A histidine on one of the target's helices marked this binding site, offering a ring that can both stack against side chains and form hydrogen bonds. The target was a DUF7344 domain-containing protein from Haloferax, possibly a single domain of it, and the binder was a nanobody. Every structure and outcome here was computed, and no affinity was measured.

Target sequence: MVAAAPPRLDEAFDALGNVHRRRLLMGLRRRRRARLDAATRDAAGGGGRDRDRLKVELFHVHLPKLADAGFVEWNRRRGSVACGPRFDEIEPLLRFLDEDAGELSAGGCD

Starting nanobody: QVQLQESGGGLVQPGGSLRLSCAASGTENRYSALGWYRQAPGKERELVASINRKGSPLYAESVEGRFTISRDNVKNTLYLQMNSLKPEDTAMYYCRDNDRDSWGQGTQVTVSS

This is the structural model for those sequences.
Amino acid sequence: MVAAAPPRLDEAFDALGNVHRRRLLMGLRRRRRARLDAATRDAAGGGGRDRDRLKVELFHVHLPKLADAGFVEWNRRRGSVACGPRFDEIEPLLRFLDEDAGELSAGGCD
Amino acid sequence: QVQLQESGGGLVQPGGSLRLSCAASGTENRYSALGWYRQAPGKERELVASINRKGSPLYAESVEGRFTISRDNVKNTLYLQMNSLKPEDTAMYYCRDNDRDSWGQGTQVTVSS
Repeated sequence: MVAAAPPRLDEAFDALGNVHRRRLLMGLRRRRRARLDAATRDAAGGGGRDRDRLKVELFHVHLPKLADAGFVEWNRRRGSVACGPRFDEIEPLLRFLDEDAGELSAGGCD
Repeated sequence: QVQLQESGGGLVQPGGSLRLSCAASGTENRYSALGWYRQAPGKERELVASINRKGSPLYAESVEGRFTISRDNVKNTLYLQMNSLKPEDTAMYYCRDNDRDSWGQGTQVTVSS
């Protein structure tokens, strides 16, 4: 029998497949927990004239998605997010992405 | 194409209440997050509250406990019940479909003694 093999890796790629989710998760590596406004600042990456639209999207789409996968603990009532029980499964990928971006920004193409 | 039309604004005294409505037309039923934003003179537009189709609300800290957002998915109408109004709530209030990035034309709320 061929088991339908999940998707542990598939779940990780699905979680990381959006720039705002990646930035939010990388911020949680540093903060361990954040309120929605801080998570929104992390997700925006320093830009964000339309930060309220991103906040709405995080609240209604991204944070529930990450919580359902176990990568964050999301308390909607209190507006707080923290690393979830499965965060360690994606942390190596987040570290790889963060280190590669830093190395590329120091690279030879000006 | 989504069209959004706000109503229910007006002049009230501090401590008073108003109920805003936003009729959405030309839209098919979607999982749109709908929201209320406001803009006071000389300030940037800011989020007041948003709600998804399942009725899960998000509030700005400045209005939590005083305002209640709701939606009627059958009538395709968004509501904002505003209680305990303060002069700093004075603003033009806008309805927004966050997913389509569509705005209504606004309704004025003025809280003044």

Numbering runs sequentially along each chain, with no antibody scheme. The histidine, target H60, shared a helical surface with D52, R53, K55, V56 and F59, while target L36 and the loop residues D50 and R76 lay nearby. Mutated positions always refer to the binder, and the starting nanobody was the first running best.

## Design 1: position 50

The mutation was S to Y at position 50, in CDR2, where the serine rested against target V56 and hydrogen-bonded to target H60. It was predicted to diminish binding sharply, and no reliable complex emerged. A tyrosine ring probably could not fit where the small hydroxyl had reached the histidine.

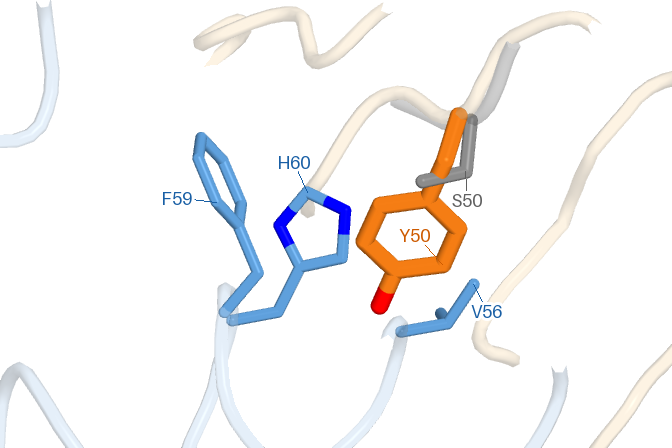
S to Y at position 50, overlaid on the earlier pose near target V56, F59 and H60, with the old side chain gray, the new one orange and target residues blue. Only one of the repeated predictions is pictured each time, with dashes for its possible hydrogen bonds; some don't hold up in repeat predictions, and the text doesn't count them.

## Design 2: positions 52, 96, 98 and 101

This design combined N to D at position 52, R to I at 96, N to I at 98 and D to E at 101. Binder N52 had touched target H60. In CDR3, N98 had contacted target R53 and V56, while R96 and D101 formed salt bridges with target D50 and R53, respectively. Predicted binding was greatly diminished, and the placement became uncertain. Losing the arginine's charge may have contributed, but no mutation was isolated.

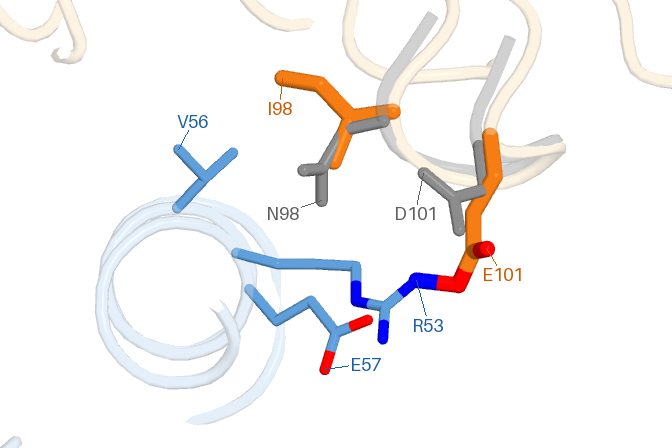
N to I at position 98 and D to E at 101, with target R53, V56 and E57.

## Design 3: positions 52, 58, 96 and 99

Here the mutations were N to F at position 52, L to F at 58, R to K at 96 and D to Y at 99. The old residues had met target H60, the L36/V56/F59 patch, D50 and R53, respectively. Together they were predicted to diminish binding severely, leaving no trustworthy pose. Extra aromatic bulk may have crowded the helix.

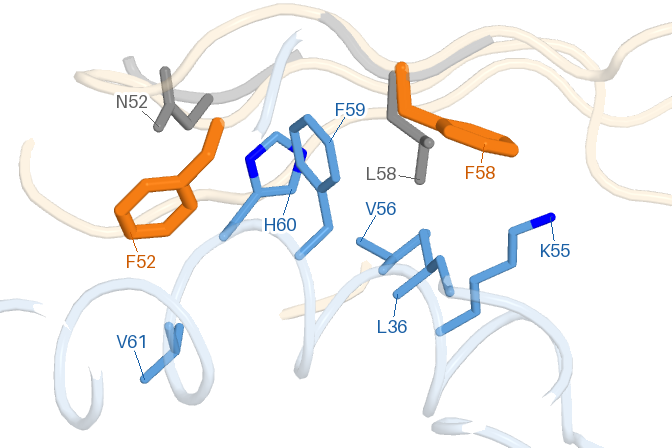
L to F at position 58 and N to F at 52, overlaid on the earlier pose near target V56, F59 and H60.

## Design 4: position 52

N to D at position 52 came alone, replacing an amide that lay against target H60. The mutation was predicted to boost binding and was carried into the running best. The aspartate kept that contact and added a hydrogen bond to the histidine. A carboxylate probably offered the ring a better acceptor at almost the same size.

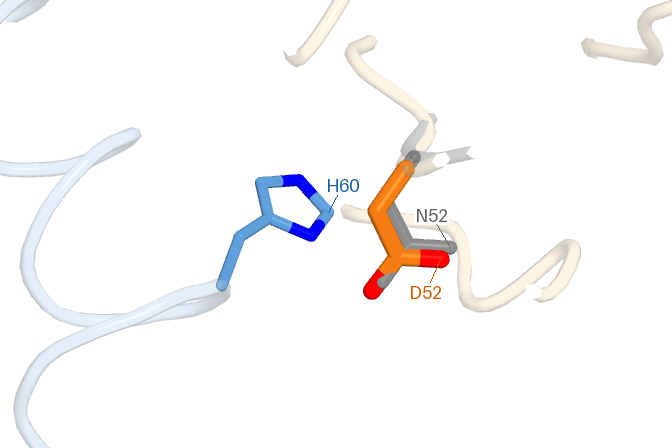
N to D at position 52, beside target H60.

## Design 5: positions 56, 57, 98 and 99

The mutations were S to N at position 56, P to T at 57, N to Y at 98 and D to N at 99. Binder S56 and P57 had only grazed the target, whereas N98 and D99 hydrogen-bonded to target R53. A large drop in binding was predicted. Binder N56 leaned on target R76, and Y98 still touched target R53 and V56, but the hydrogen bonds from 98 and 99 vanished and D101 packed less against that arginine. A looser CDR3 grip was a plausible cause.

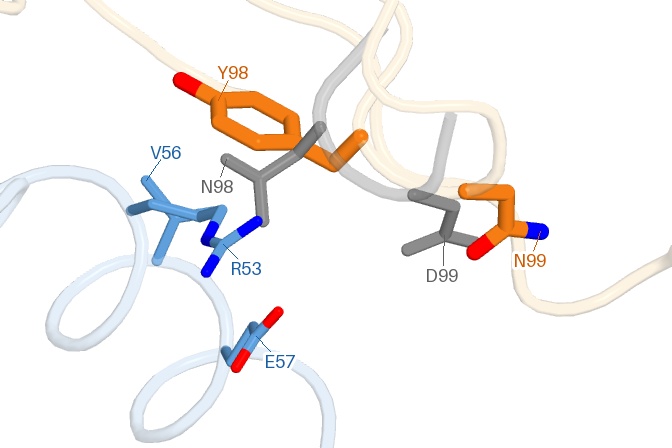
N to Y at position 98 and D to N at 99, with target R53, V56 and E57.

## Design 6: position 50

S to F at position 50 replaced the serine that met target V56 and H60. The prediction was for much diminished binding, without a dependable pose. Phenylalanine brought nearly the bulk of tyrosine and no hydroxyl, again suggesting a tight space suited to a small polar group.

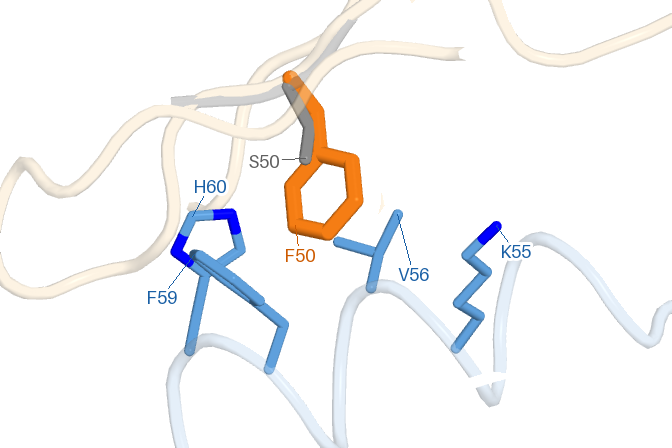
S to F at position 50, overlaid on the earlier pose near target V56, F59 and H60.

## Design 7: positions 33, 50, 52 and 56

This design made A to Y at position 33, S to L at 50, D to T at 52 and S to E at 56. Binder A33, in CDR1, had rested on target H60, S50 and D52 had hydrogen-bonded to it, and S56 had brushed it. The set was predicted to diminish binding heavily, and the nanobody could not be placed with confidence. Replacing the histidine's polar partners probably mattered, though blame could not be divided.

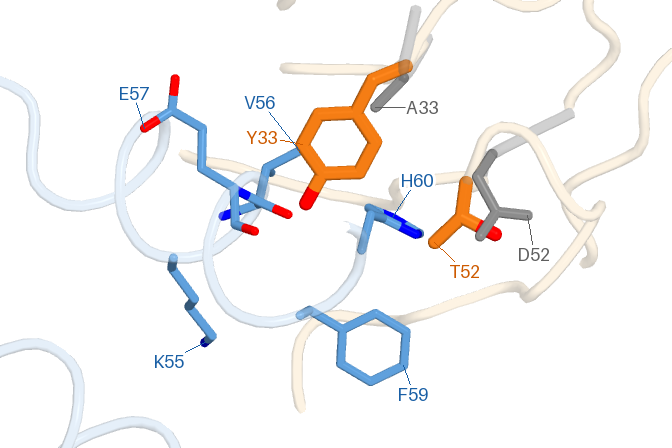
A to Y at position 33 and D to T at 52, overlaid on the earlier pose near target V56, F59 and H60.

## Design 8: positions 50, 56, 96 and 98

S to D at position 50 came with S to H at 56, R to S at 96 and N to D at 98. Binder S50 had bonded to target H60, R96 to target D50 and N98 to target R53, while S56 sat at the fringe. Modelled binding fell steeply, with no settled pose. Possible costs included the missing arginine and new charges beside the nonpolar target V56.

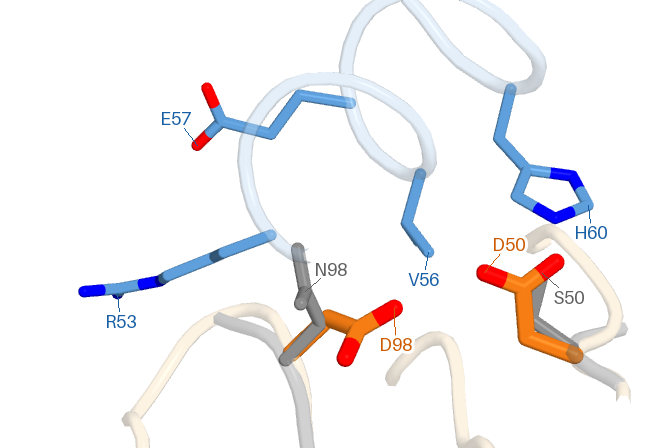
N to D at position 98 and S to D at 50, overlaid on the earlier pose near target R53, V56 and H60.

## Design 9: position 58

L to F at position 58 changed a leucine nestled against target V56 and F59. Although it preserved hydrophobicity, it was predicted to diminish binding greatly, and the pose was unreliable. The patch seemed to need leucine's branched shape, which a flat ring could not copy.

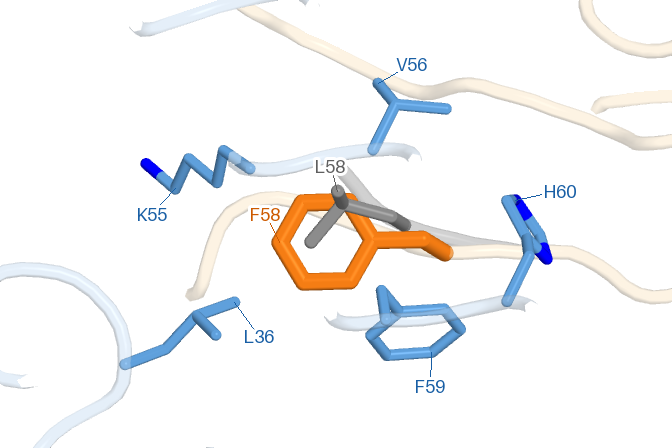
L to F at position 58, with target L36, K55, V56, F59 and H60.

## Design 10: position 33

A to N at position 33 altered the methyl group touching target H60. Predicted binding was strongly diminished. The asparagine still reached the histidine, but binder N98 lost its hydrogen bonds and packing with target R53. A polar amide here may have displaced the neighbouring CDR3.

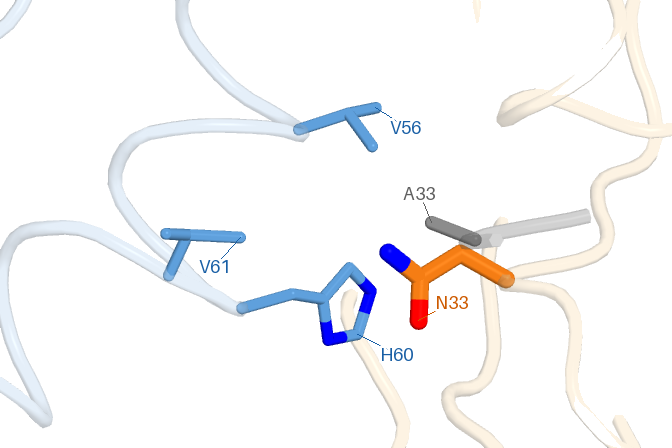
A to N at position 33, with target V56, H60 and V61.

## Design 11: positions 33, 51, 56 and 101

The design joined A to F at position 33, I to S at 51, S to R at 56 and D to I at 101. Binder A33 had packed against target H60, I51 and S56 had skimmed it, and D101 had paired with target R53. The combination was predicted to diminish binding drastically and gave no credible complex. Removing the salt bridge or crowding the histidine could each have contributed.

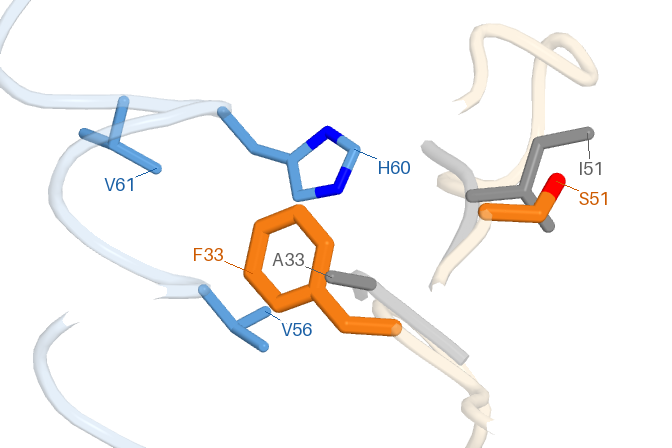
A to F at position 33 and I to S at 51, with target V56, H60 and V61.

## Design 12: position 57

P to M at position 57 replaced a proline in faint contact with target F59. A boost in binding was predicted, and this design became the running best. The methionine made equally faint contact, so the interface did not explain the gain. Removing proline may have relaxed the CDR2 backbone.

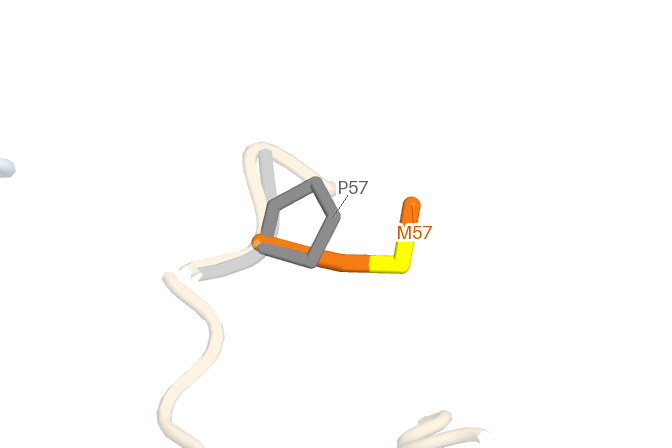
P to M at position 57, with no target residue close enough to draw.

## Design 13: position 98

N to Q at position 98 lengthened a residue that hydrogen-bonded to target R53 and lay against it and V56. That small step was predicted to diminish binding by a wide margin. The glutamine still bonded to the backbone of target R53 and touched V56 and E57, but its own backbone bond was gone. Binder R96 also lost its salt bridge and D99 its backbone bond, suggesting that CDR3 had shifted.

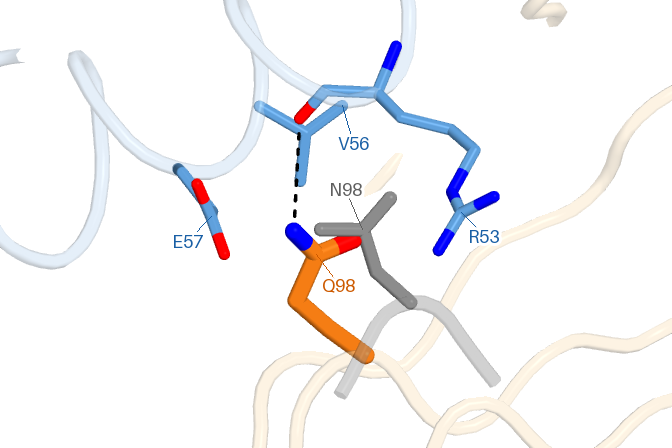
N to Q at position 98, with target R53, V56 and E57.

## Design 14: position 58

The mutation was L to N at position 58, where the leucine now lay against target K55 and F59. Computed binding diminished sharply, and no stable placement was found. An amide of similar size presumably made a poor cover for this largely nonpolar surface.

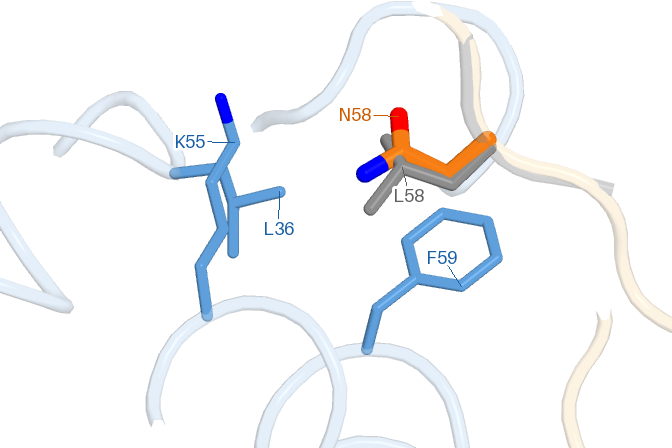
L to N at position 58, overlaid on the earlier pose near target L36, K55 and F59.

## Design 15: position 57

M to T at position 57 exchanged a side chain that scarcely reached target F59. Predicted binding was about unchanged, so the running best kept methionine. Threonine's contact was just as marginal, supporting the idea that the earlier gain came from losing proline.

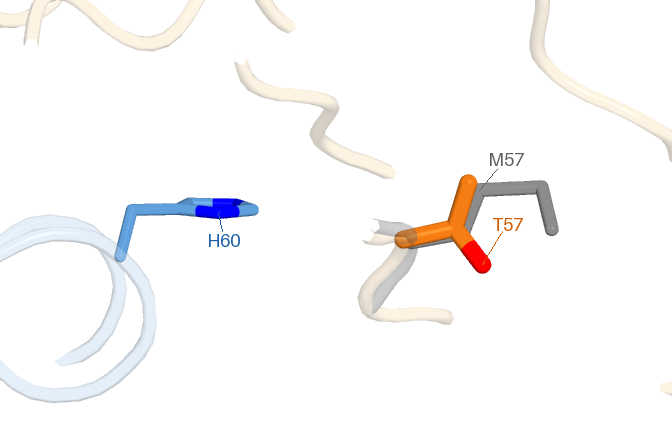
M to T at position 57, with target H60.

## Design 16: position 58

L to R at position 58 replaced the leucine beside target K55 and F59. It was predicted to diminish binding severely, leaving the pose in doubt. A long, positive side chain probably suited neither the aromatic patch nor the neighbouring lysine.

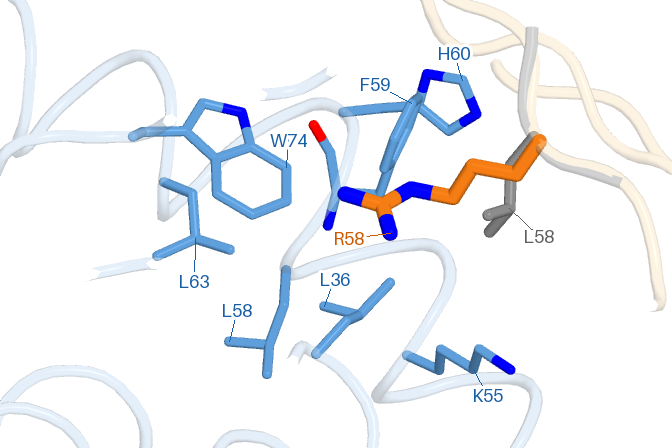
L to R at position 58, overlaid on the earlier pose near target L36, K55, F59 and H60.

## Design 17: position 51

I to L at position 51 swapped isomers at a residue that hardly met target H60. Predicted binding was nevertheless much diminished. Leucine made the same slight contact, so the interface offered no explanation. Altered packing beneath CDR2 was one possibility.

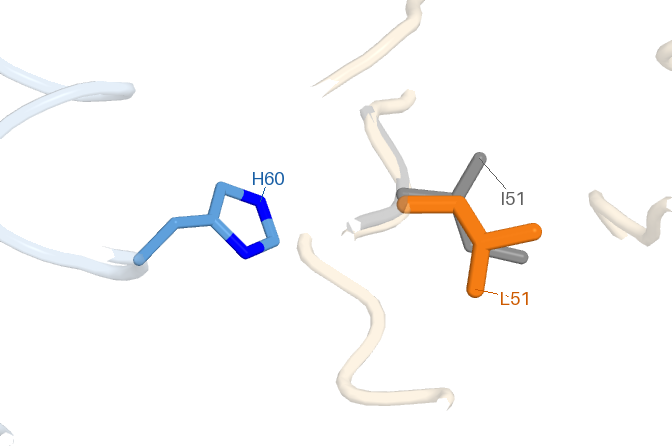
I to L at position 51, with target H60.

## Design 18: positions 33, 53, 56 and 98

This design combined A to I at position 33, R to S at 53, S to N at 56 and N to F at 98. Binder A33 had touched target H60, binder R53 had no lasting contact, S56 now hydrogen-bonded to target R76, and N98 held target R53 and V56. The set was predicted to boost binding and became the running best.

Binder I33 lay against target H60, S53 stayed clear of the target, and N56 packed against target R76. Unlike the earlier tyrosine and glutamine, F98 kept its backbone hydrogen bond to target R53, and it touched both that arginine and V56. Binder D99 lost its backbone bond and R96 its packing with target R53. Added nonpolar surface may have outweighed those losses, but no single mutation could be credited.

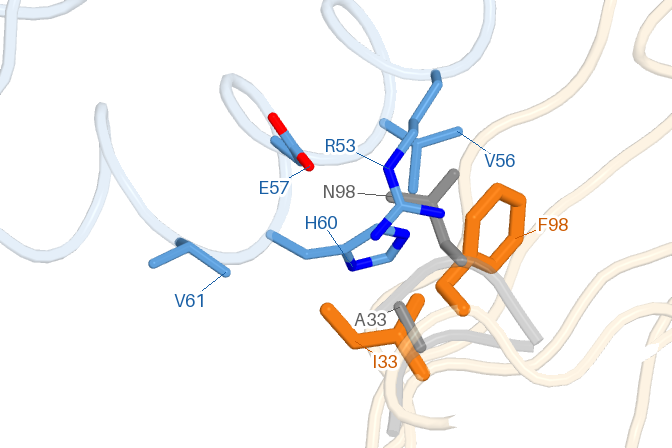
N to F at position 98 and A to I at 33, with target R53, V56, H60 and V61.

## What the target wanted

Design 18 was the best overall, with a confidently modelled interface and much stronger predicted binding than the start. It carried I33, D52, S53, N56, M57 and F98.

Final nanobody: QVQLQESGGGLVQPGGSLRLSCAASGTENRYSILGWYRQAPGKERELVASIDSKGNMLYAESVEGRFTISRDNVKNTLYLQMNSLKPEDTAMYYCRDFDRDSWGQGTQVTVSS

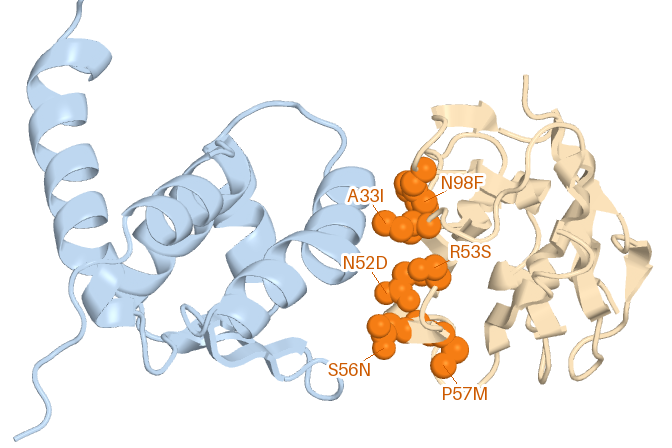
The whole final complex, with the target pale blue, the binder pale orange and side chains differing from the start as orange spheres.

The predictions favored surrounding target H60 with a small hydroxyl at binder position 50, a carboxylate at 52 and an aliphatic side chain at 33. They favored leucine at binder position 58 against target K55, V56 and F59. Framework Y37 and L47, never mutated, met target D52.

In CDR3, the favored arrangement kept binder R96 paired with target D50 and binder D101 with target R53, although neither was changed alone. Position 98 could hold asparagine or, alongside other mutations, phenylalanine, each with its backbone bonded to target R53.

The predictions argued against aromatic rings at binder position 50, aromatic, polar or positive replacements at 58, asparagine at 33, leucine at 51 and glutamine at 98. At 57, they preferred methionine or threonine to proline.